# Shaping a nanobody against an ABM domain-containing protein

The target is an ABM domain-containing protein, and the sequence shown may be a single domain of it. The binding site combines one face of a helix with neighboring loop and strand residues.

Target sequence: MLTVLAEICIRPGRRNAVLRAIEELTPVVLAEEGCGSYQALIDHKAQTPWKQHSPHSIFMVEHWVSLRHLEQHQQASHMENHRAAIRDDVIDVKIFVLEPAVK

The binder is a nanobody (VHH), an antibody domain with three variable loops called CDR1, CDR2 and CDR3.

Starting nanobody sequence: EVQVVESGGGLVQPGGSLRLSCAASGFSSGFSNLIIGWYRQAPGNQHERVAIIVIKDYTRYPDSVKGRFTISRDNAKNTGYLQMNSLKSEDTAVYYCAARSIYDVSEEYWGQGTQVTVSS

This is the structural model for those sequences.
Amino acid sequence: MLTVLAEICIRPGRRNAVLRAIEELTPVVLAEEGCGSYQALIDHKAQTPWKQHSPHSIFMVEHWVSLRHLEQHQQASHMENHRAAIRDDVIDVKIFVLEPAVK
Amino acid sequence: EVQVVESGGGLVQPGGSLRLSCAASGFSSGFSNLIIGWYRQAPGNQHERVAIIVIKDYTRYPDSVKGRFTISRDNAKNTGYLQMNSLKSEDTAVYYCAARSIYDVSEEYWGQGTQVTVSS
């Protein structure tokens, strides 16, 4: 099972609109073959010195059965449509494809 | 603590109908946050997913059953359903309900299965 972590940096004032788009997308992704989980997260309001503050970011945590399933996800028409719909709101995307390292 | 239990299987003639039930309890995320899938396995084959229902009651079916099978759920009764219409001999299999949390991949459980036999 693969873990995907992504940070999507959004233009100030646009994060809620992108969150609504992801809310509409999420059931479609959860129904894809090999999707284990698909969740959007935002920066917690806690103000501690060791915490990074990311008020304009959306964080994705995803789990996929295999690399093949993740590749099929990336090529799906609903993902192409989603990326096109949010293109003008997104400043940057950082994606990490990860596997378990400690048992 | 977590239980997933299927019921409603049996013997039916071709063209007939059955409704399967999937009682799912004990999940920490609550029933409305579960993904419910129905899978079938005939002897010598791998599991085939025949229906899935996710959040907002979004559903999906493979072409082999589309138009004949309908998945649904009743959140108040913690129960998912699979309505199977126009049954064919090739639908004969053990049917499994699988339930998992949309938030926690470790919260995935399968029932023991219920036999569906379509035979004249």

All structures and outcomes here are predictions from modelled target–binder complexes, and none is measured. Numbering is sequential along each chain and follows no antibody scheme. The target's helical patch runs from Glu23 to Ala31, and the adjoining strand from Gly36 to Gln39. Each trial alters the best design so far, called the incumbent, and is compared with it.

## CDR3 and CDR2 at the helix and strand

What happens when I102A shortens a side chain in CDR3? The binder's Ile102 only grazes target Leu30 and Ser37. The variant outperforms the starting design in silico and becomes the incumbent. Ala102 keeps just a faint contact with Ser37, so the benefit may come from removing awkward bulk.

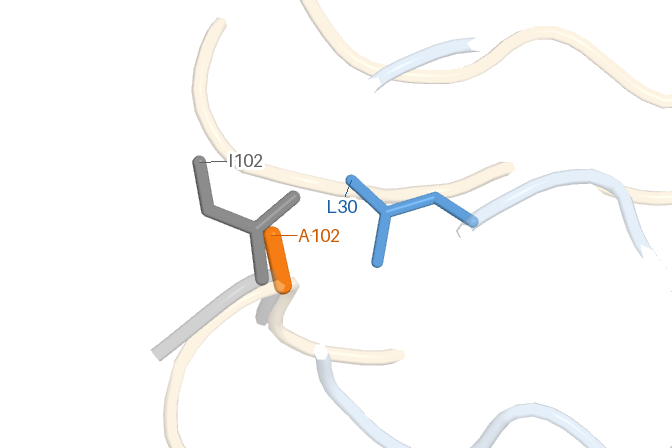
Close-up of I102A, with the old side chain in gray, the new one in orange and target Leu30 in blue. Dashes in these pictures mark polar contacts in a single prediction; the text goes by what most predictions agree on, which may be fewer bonds.

How does I55N fare, putting a polar amide in CDR2 where Ile55 rests against target Pro27 and Leu30? It ranks lower, and Ile55 stays. Asn55 hardly reaches Pro27. Elsewhere, binder Lys56 loses its salt bridge to target Glu23 and binder Arg100 its packing on target Gly36, although Arg100 and Ala102 gain contacts with Leu30. An amide is probably a poor partner for this nonpolar patch.

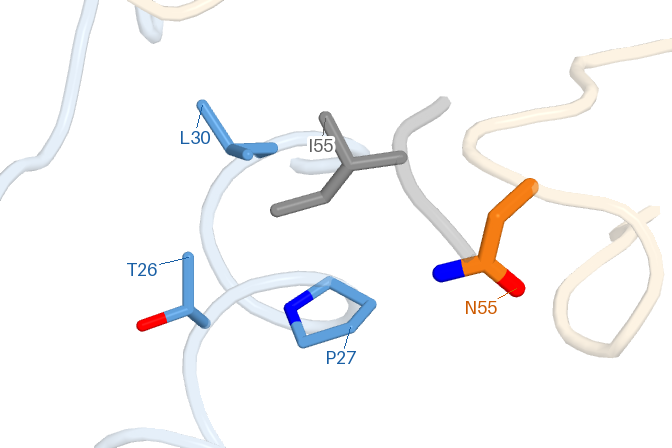
I55N is shown beside target Thr26, Pro27 and Leu30.

What does an aromatic ring do in S101Y, where the binder's Ser101 merely brushes target Gly36? The ranking is about the same, and the incumbent keeps serine. Tyr101 makes the same marginal contact, while binder Arg49 gains a salt bridge to target Glu33. The ring apparently finds little target surface to cover.

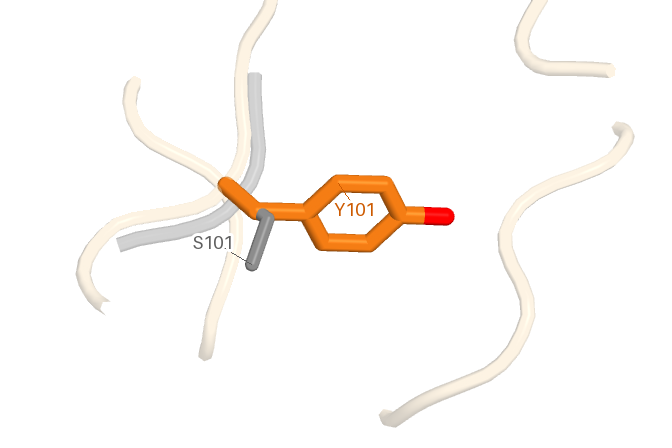
S101Y is shown with no target residue near enough to be drawn.

## CDR1 and CDR2 over the helix

What follows from V54F, which enlarges a CDR2 valine lying against target Pro27, Leu30 and Ala31? The modelled interface deteriorates sharply, and the change is dropped. The variant has no reliable placement on the target, so its contacts cannot be read. Since valine already touches the helix, a phenyl ring probably has too little room.

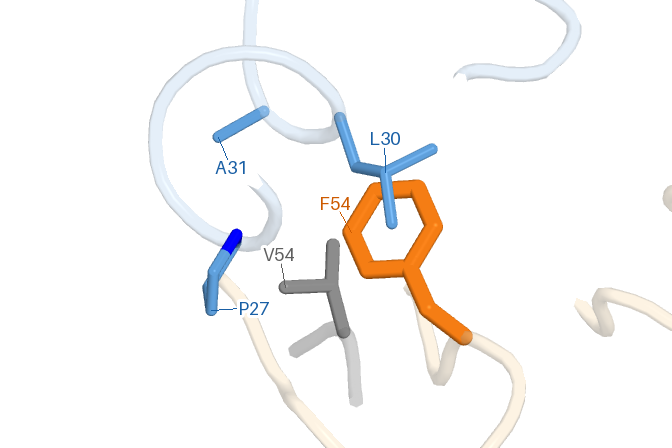
V54F appears with target Pro27, Leu30 and Ala31.

What if I35V and V54A trim two binder side chains together? Ile35 in CDR1 touches target Leu30, while Val54 meets Pro27, Leu30 and Ala31. The pair ranks higher, and both changes enter the incumbent.

Val35 still touches Leu30, and Ala54 rests on Pro27 alone. In CDR3, Arg100 gains a hydrogen bond to the Leu30 backbone, and Ala102 now packs against Leu30 and forms a backbone-to-backbone hydrogen bond with target Tyr38. Less bulk over the helix may let CDR3 settle closer, but neither change can be credited separately.

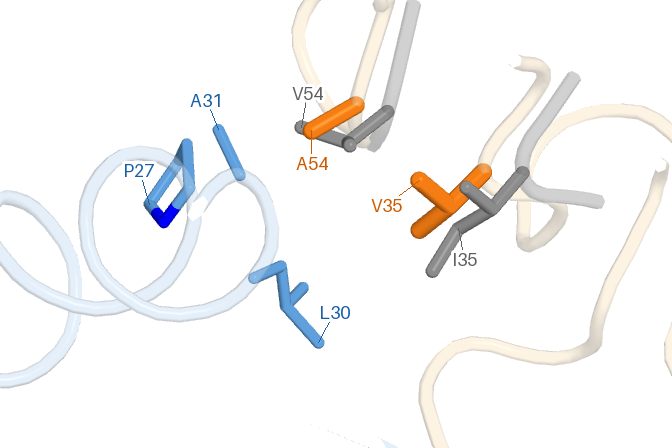
I35V and V54A are shown with target Pro27, Leu30 and Ala31.

How does the design respond to K56N? The binder's Lys56 lies along target Glu23 and Pro27 and forms a salt bridge with the glutamate. This variant underperforms in silico by a wide margin, so lysine remains. No dependable complex emerges. Asparagine is shorter and uncharged, and it likely gives up both the attraction to Glu23 and the packing of lysine's long carbon chain.

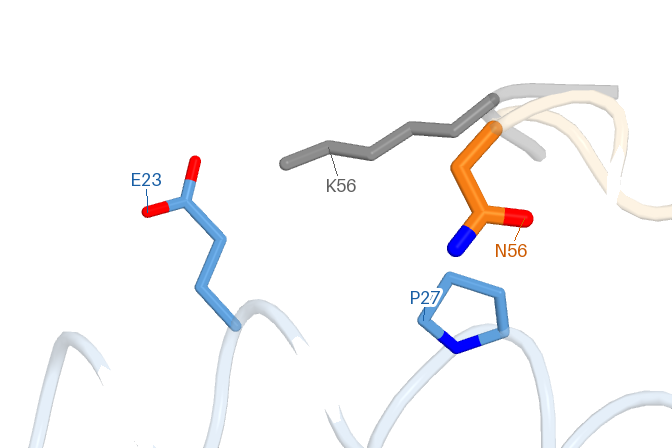
K56N is laid onto the earlier design's pose, next to target Glu23 and Pro27.

## Around target Leu30, Tyr38 and Gln39

What is the effect of A102G, which removes a methyl group from CDR3? The binder's Ala102 touches target Leu30 and shares a backbone hydrogen bond with target Tyr38. The variant ranks far lower and is set aside. Gly102 keeps the hydrogen bond but loses the Leu30 packing, while binder Ile55 gains contact with target Thr26. The missing methyl and glycine's greater flexibility may both contribute.

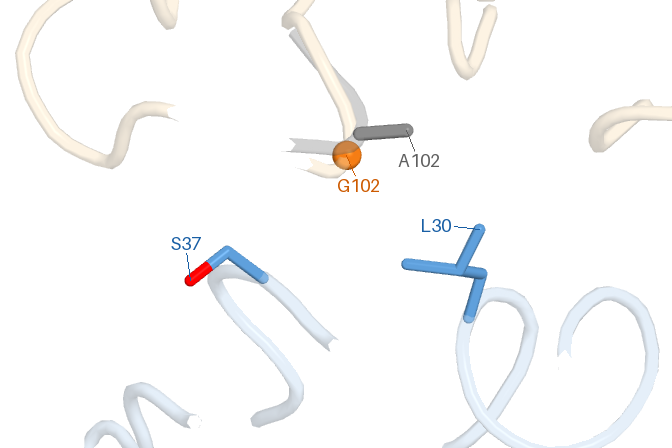
A102G is drawn with target Leu30 and Ser37.

How does I55F compare, exchanging the binder isoleucine on target Pro27 and Leu30 for another hydrophobic residue? It underperforms badly in silico, and Ile55 is retained. The model cannot place the variant with any certainty. Taken with I55N, this suggests that the position needs both nonpolar character and a suitable shape, which a broad, rigid ring may lack.

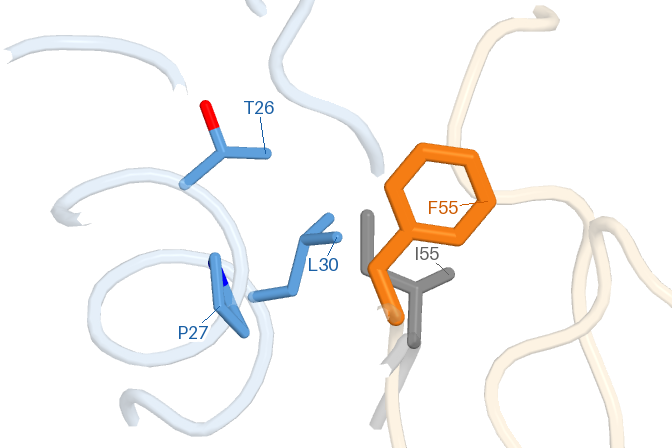
I55F is seen alongside target Thr26, Pro27 and Leu30.

What comes of A102L, a larger hydrophobic side chain where binder Ala102 meets target Leu30 and the Tyr38 backbone? The modelled interface deteriorates greatly, leaving the incumbent in place. There is no trustworthy arrangement to inspect. Leucine probably crowds the spot where the two backbones approach, in keeping with the earlier preference for alanine over isoleucine.

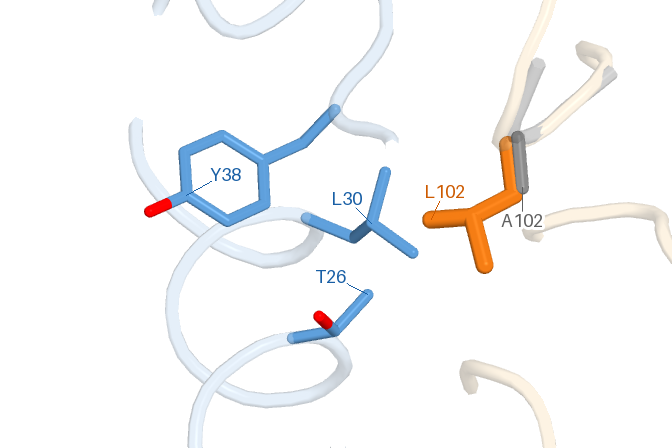
A102L is overlaid on the earlier design's pose, with target Thr26, Leu30 and Tyr38.

And what of A102S, which adds a hydroxyl to that same alanine beside target Leu30 and Tyr38? The modelled interface improves, and Ser102 is carried forward. Serine preserves the Leu30 packing and the backbone hydrogen bond with Tyr38, so the contacts do not explain the gain. Like alanine, it seems large enough to touch Leu30 without crowding it.

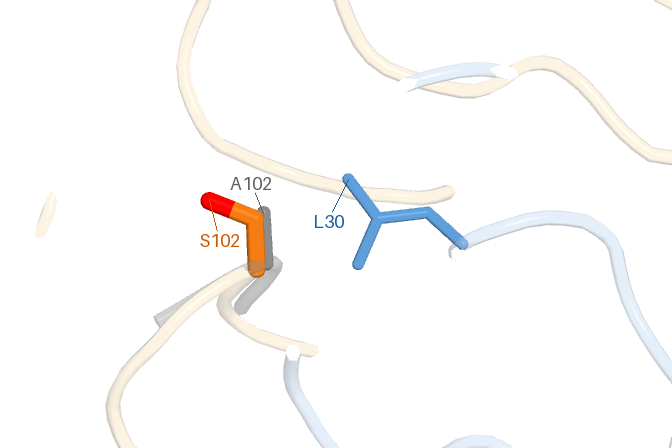
A102S is shown next to target Leu30.

Does it matter if Y103F takes the hydroxyl off the CDR3 tyrosine that leans on target Gln39? The variant ranks about level with the incumbent, which keeps Tyr103. Phe103 leans on Gln39 too, suggesting that the ring supplies the contact and the hydroxyl adds little.

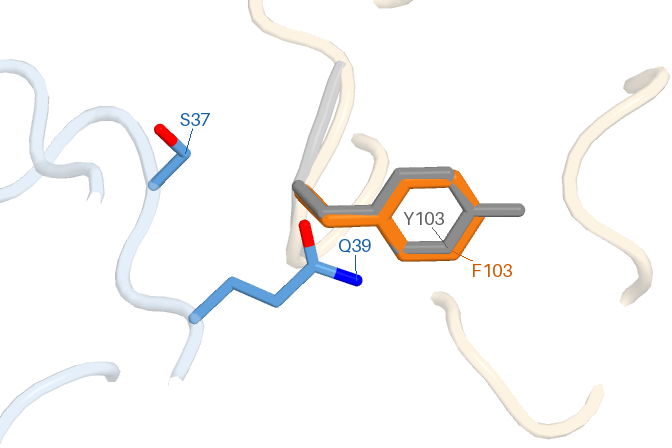
Y103F appears with target Ser37 and Gln39.

What happens when S102I restores the starting residue, replacing the binder serine that touches target Leu30 and bonds to the Tyr38 backbone? The design ranks much lower, and Ser102 stays. No convincing binding mode is found, although the starting design has one with isoleucine here. The surroundings created by Val35 and Ala54 may leave even less room for a branched side chain.

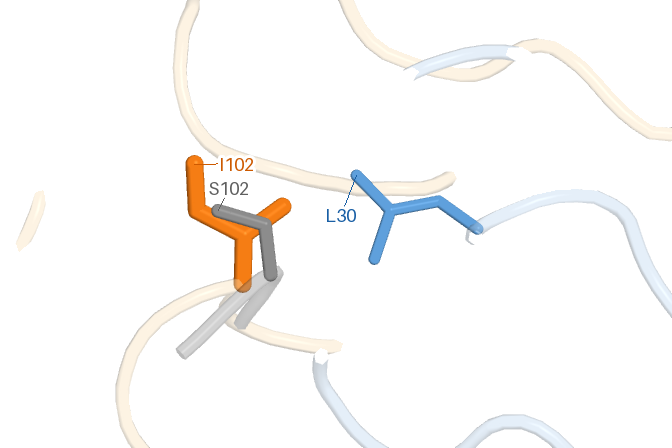
S102I is drawn beside target Leu30.

## Along the helix from target Glu23 to Ala31

How do K56Y and S102I behave together? Binder Lys56 contacts target Pro27 and pairs its charge with Glu23, while binder Ser102 meets target Leu30 and Tyr38. The combination heavily underperforms in silico and is discarded. Its position on the target is too uncertain to give contacts. Because S102I alone is already very damaging, this trial says little about tyrosine at position 56.

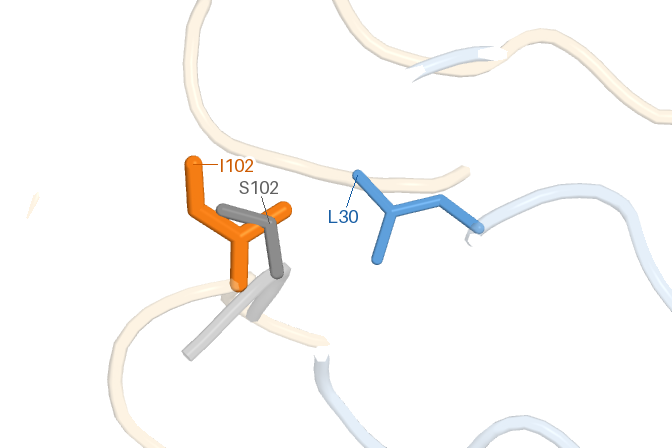
S102I from the paired variant is laid onto the earlier design's pose, near target Leu30.

What results from R60Y, which swaps the CDR2 arginine resting on target Ala31 for an aromatic residue? The modelled interface deteriorates severely, so Arg60 remains. The variant finds no well-defined placement. Arginine's flexibility or charge may matter, or the ring may fit poorly, but the modest Ala31 contact does not account for so large an effect.

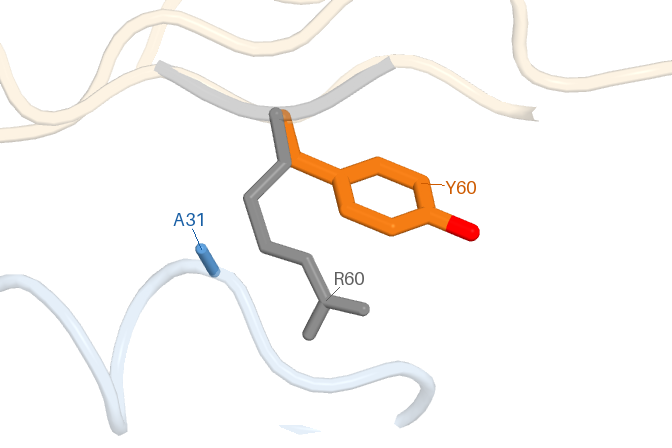
R60Y is superimposed on the earlier design's pose, beside target Ala31.

Where does S102M rank, with a flexible, unbranched chain replacing the binder serine at target Leu30 and Tyr38? It ranks far lower than the incumbent and is not kept. The prediction offers no credible complex. Since methionine fares poorly along with leucine and isoleucine, size seems a better explanation than branching alone.

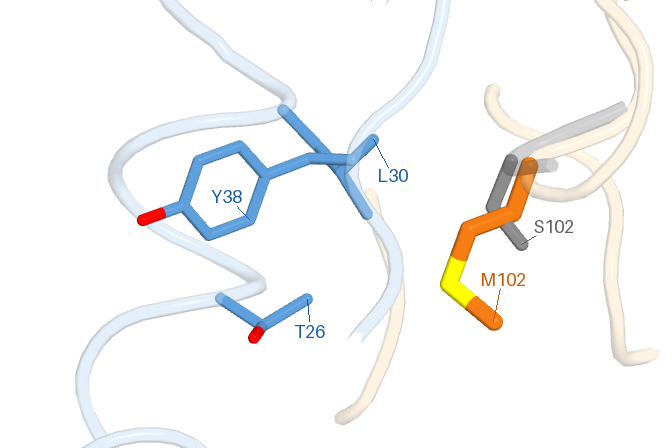
S102M is placed on the earlier design's pose, with target Thr26, Leu30 and Tyr38.

What does Y58F do to the CDR2 tyrosine spanning target Pro27, Val28 and Ala31? The ranking is essentially unchanged, and the incumbent retains Tyr58. Phe58 covers the same residues, while binder Ile55 gains contact with target Thr26 and binder Arg60 loses contact with Ala31. The ring appears to do the work on this nonpolar surface.

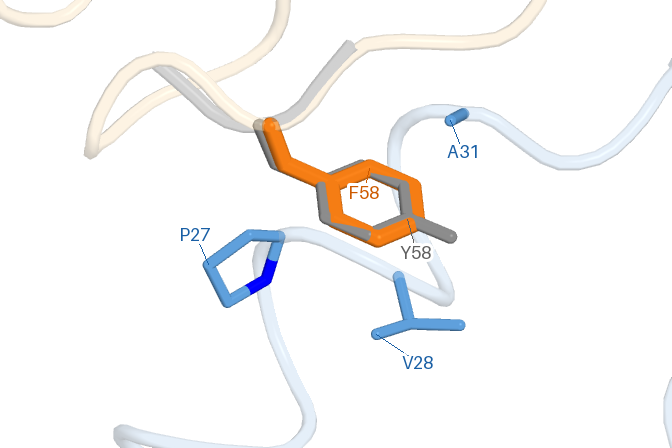
Y58F is shown with target Pro27, Val28 and Ala31.

## The whole interface

The best design overall is the incumbent established by A102S, which differs from the start by I35V, V54A and I102S. It ranks far higher than the starting design, though its interface is predicted with only moderate confidence.

Final nanobody sequence: EVQVVESGGGLVQPGGSLRLSCAASGFSSGFSNLVIGWYRQAPGNQHERVAIIAIKDYTRYPDSVKGRFTISRDNAKNTGYLQMNSLKSEDTAVYYCAARSSYDVSEEYWGQGTQVTVSS

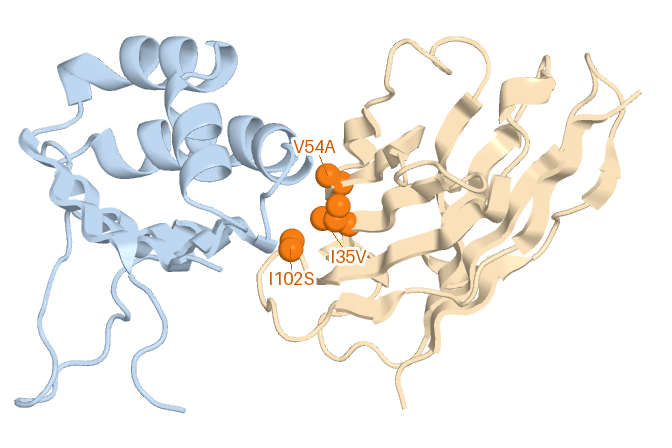
The whole final complex shows the target in pale blue and the binder in pale orange, with side chains that differ from the start as orange spheres.

Over the target helix, the predictions favor closely fitted nonpolar contacts with Pro27, Leu30 and Ala31. On the binder, that means isoleucine at position 55, a tyrosine or phenylalanine ring at 58, and the compact pair Val35 and Ala54. They also favor keeping Lys56 opposite target Glu23 and Arg60 beside target Ala31. Binder Ile52 and framework Arg49 contact Ala31 as well, but no trial tests them.

Along the target strand, the predictions favor a small side chain at binder position 102, with serine ahead of alanine, so that it can touch target Leu30 while its backbone bonds to target Tyr38. Either tyrosine or phenylalanine serves at 103, and position 101 tolerates serine or tyrosine. The hydrogen bonds from binder Arg100 to the target backbone and the packing of binder Val105 complete this side, though neither residue is varied.

For predicted binding, the binder changes to avoid are phenylalanine at 54 or 55, asparagine at 55 or 56, tyrosine at 60, and either glycine or a bulky side chain at 102.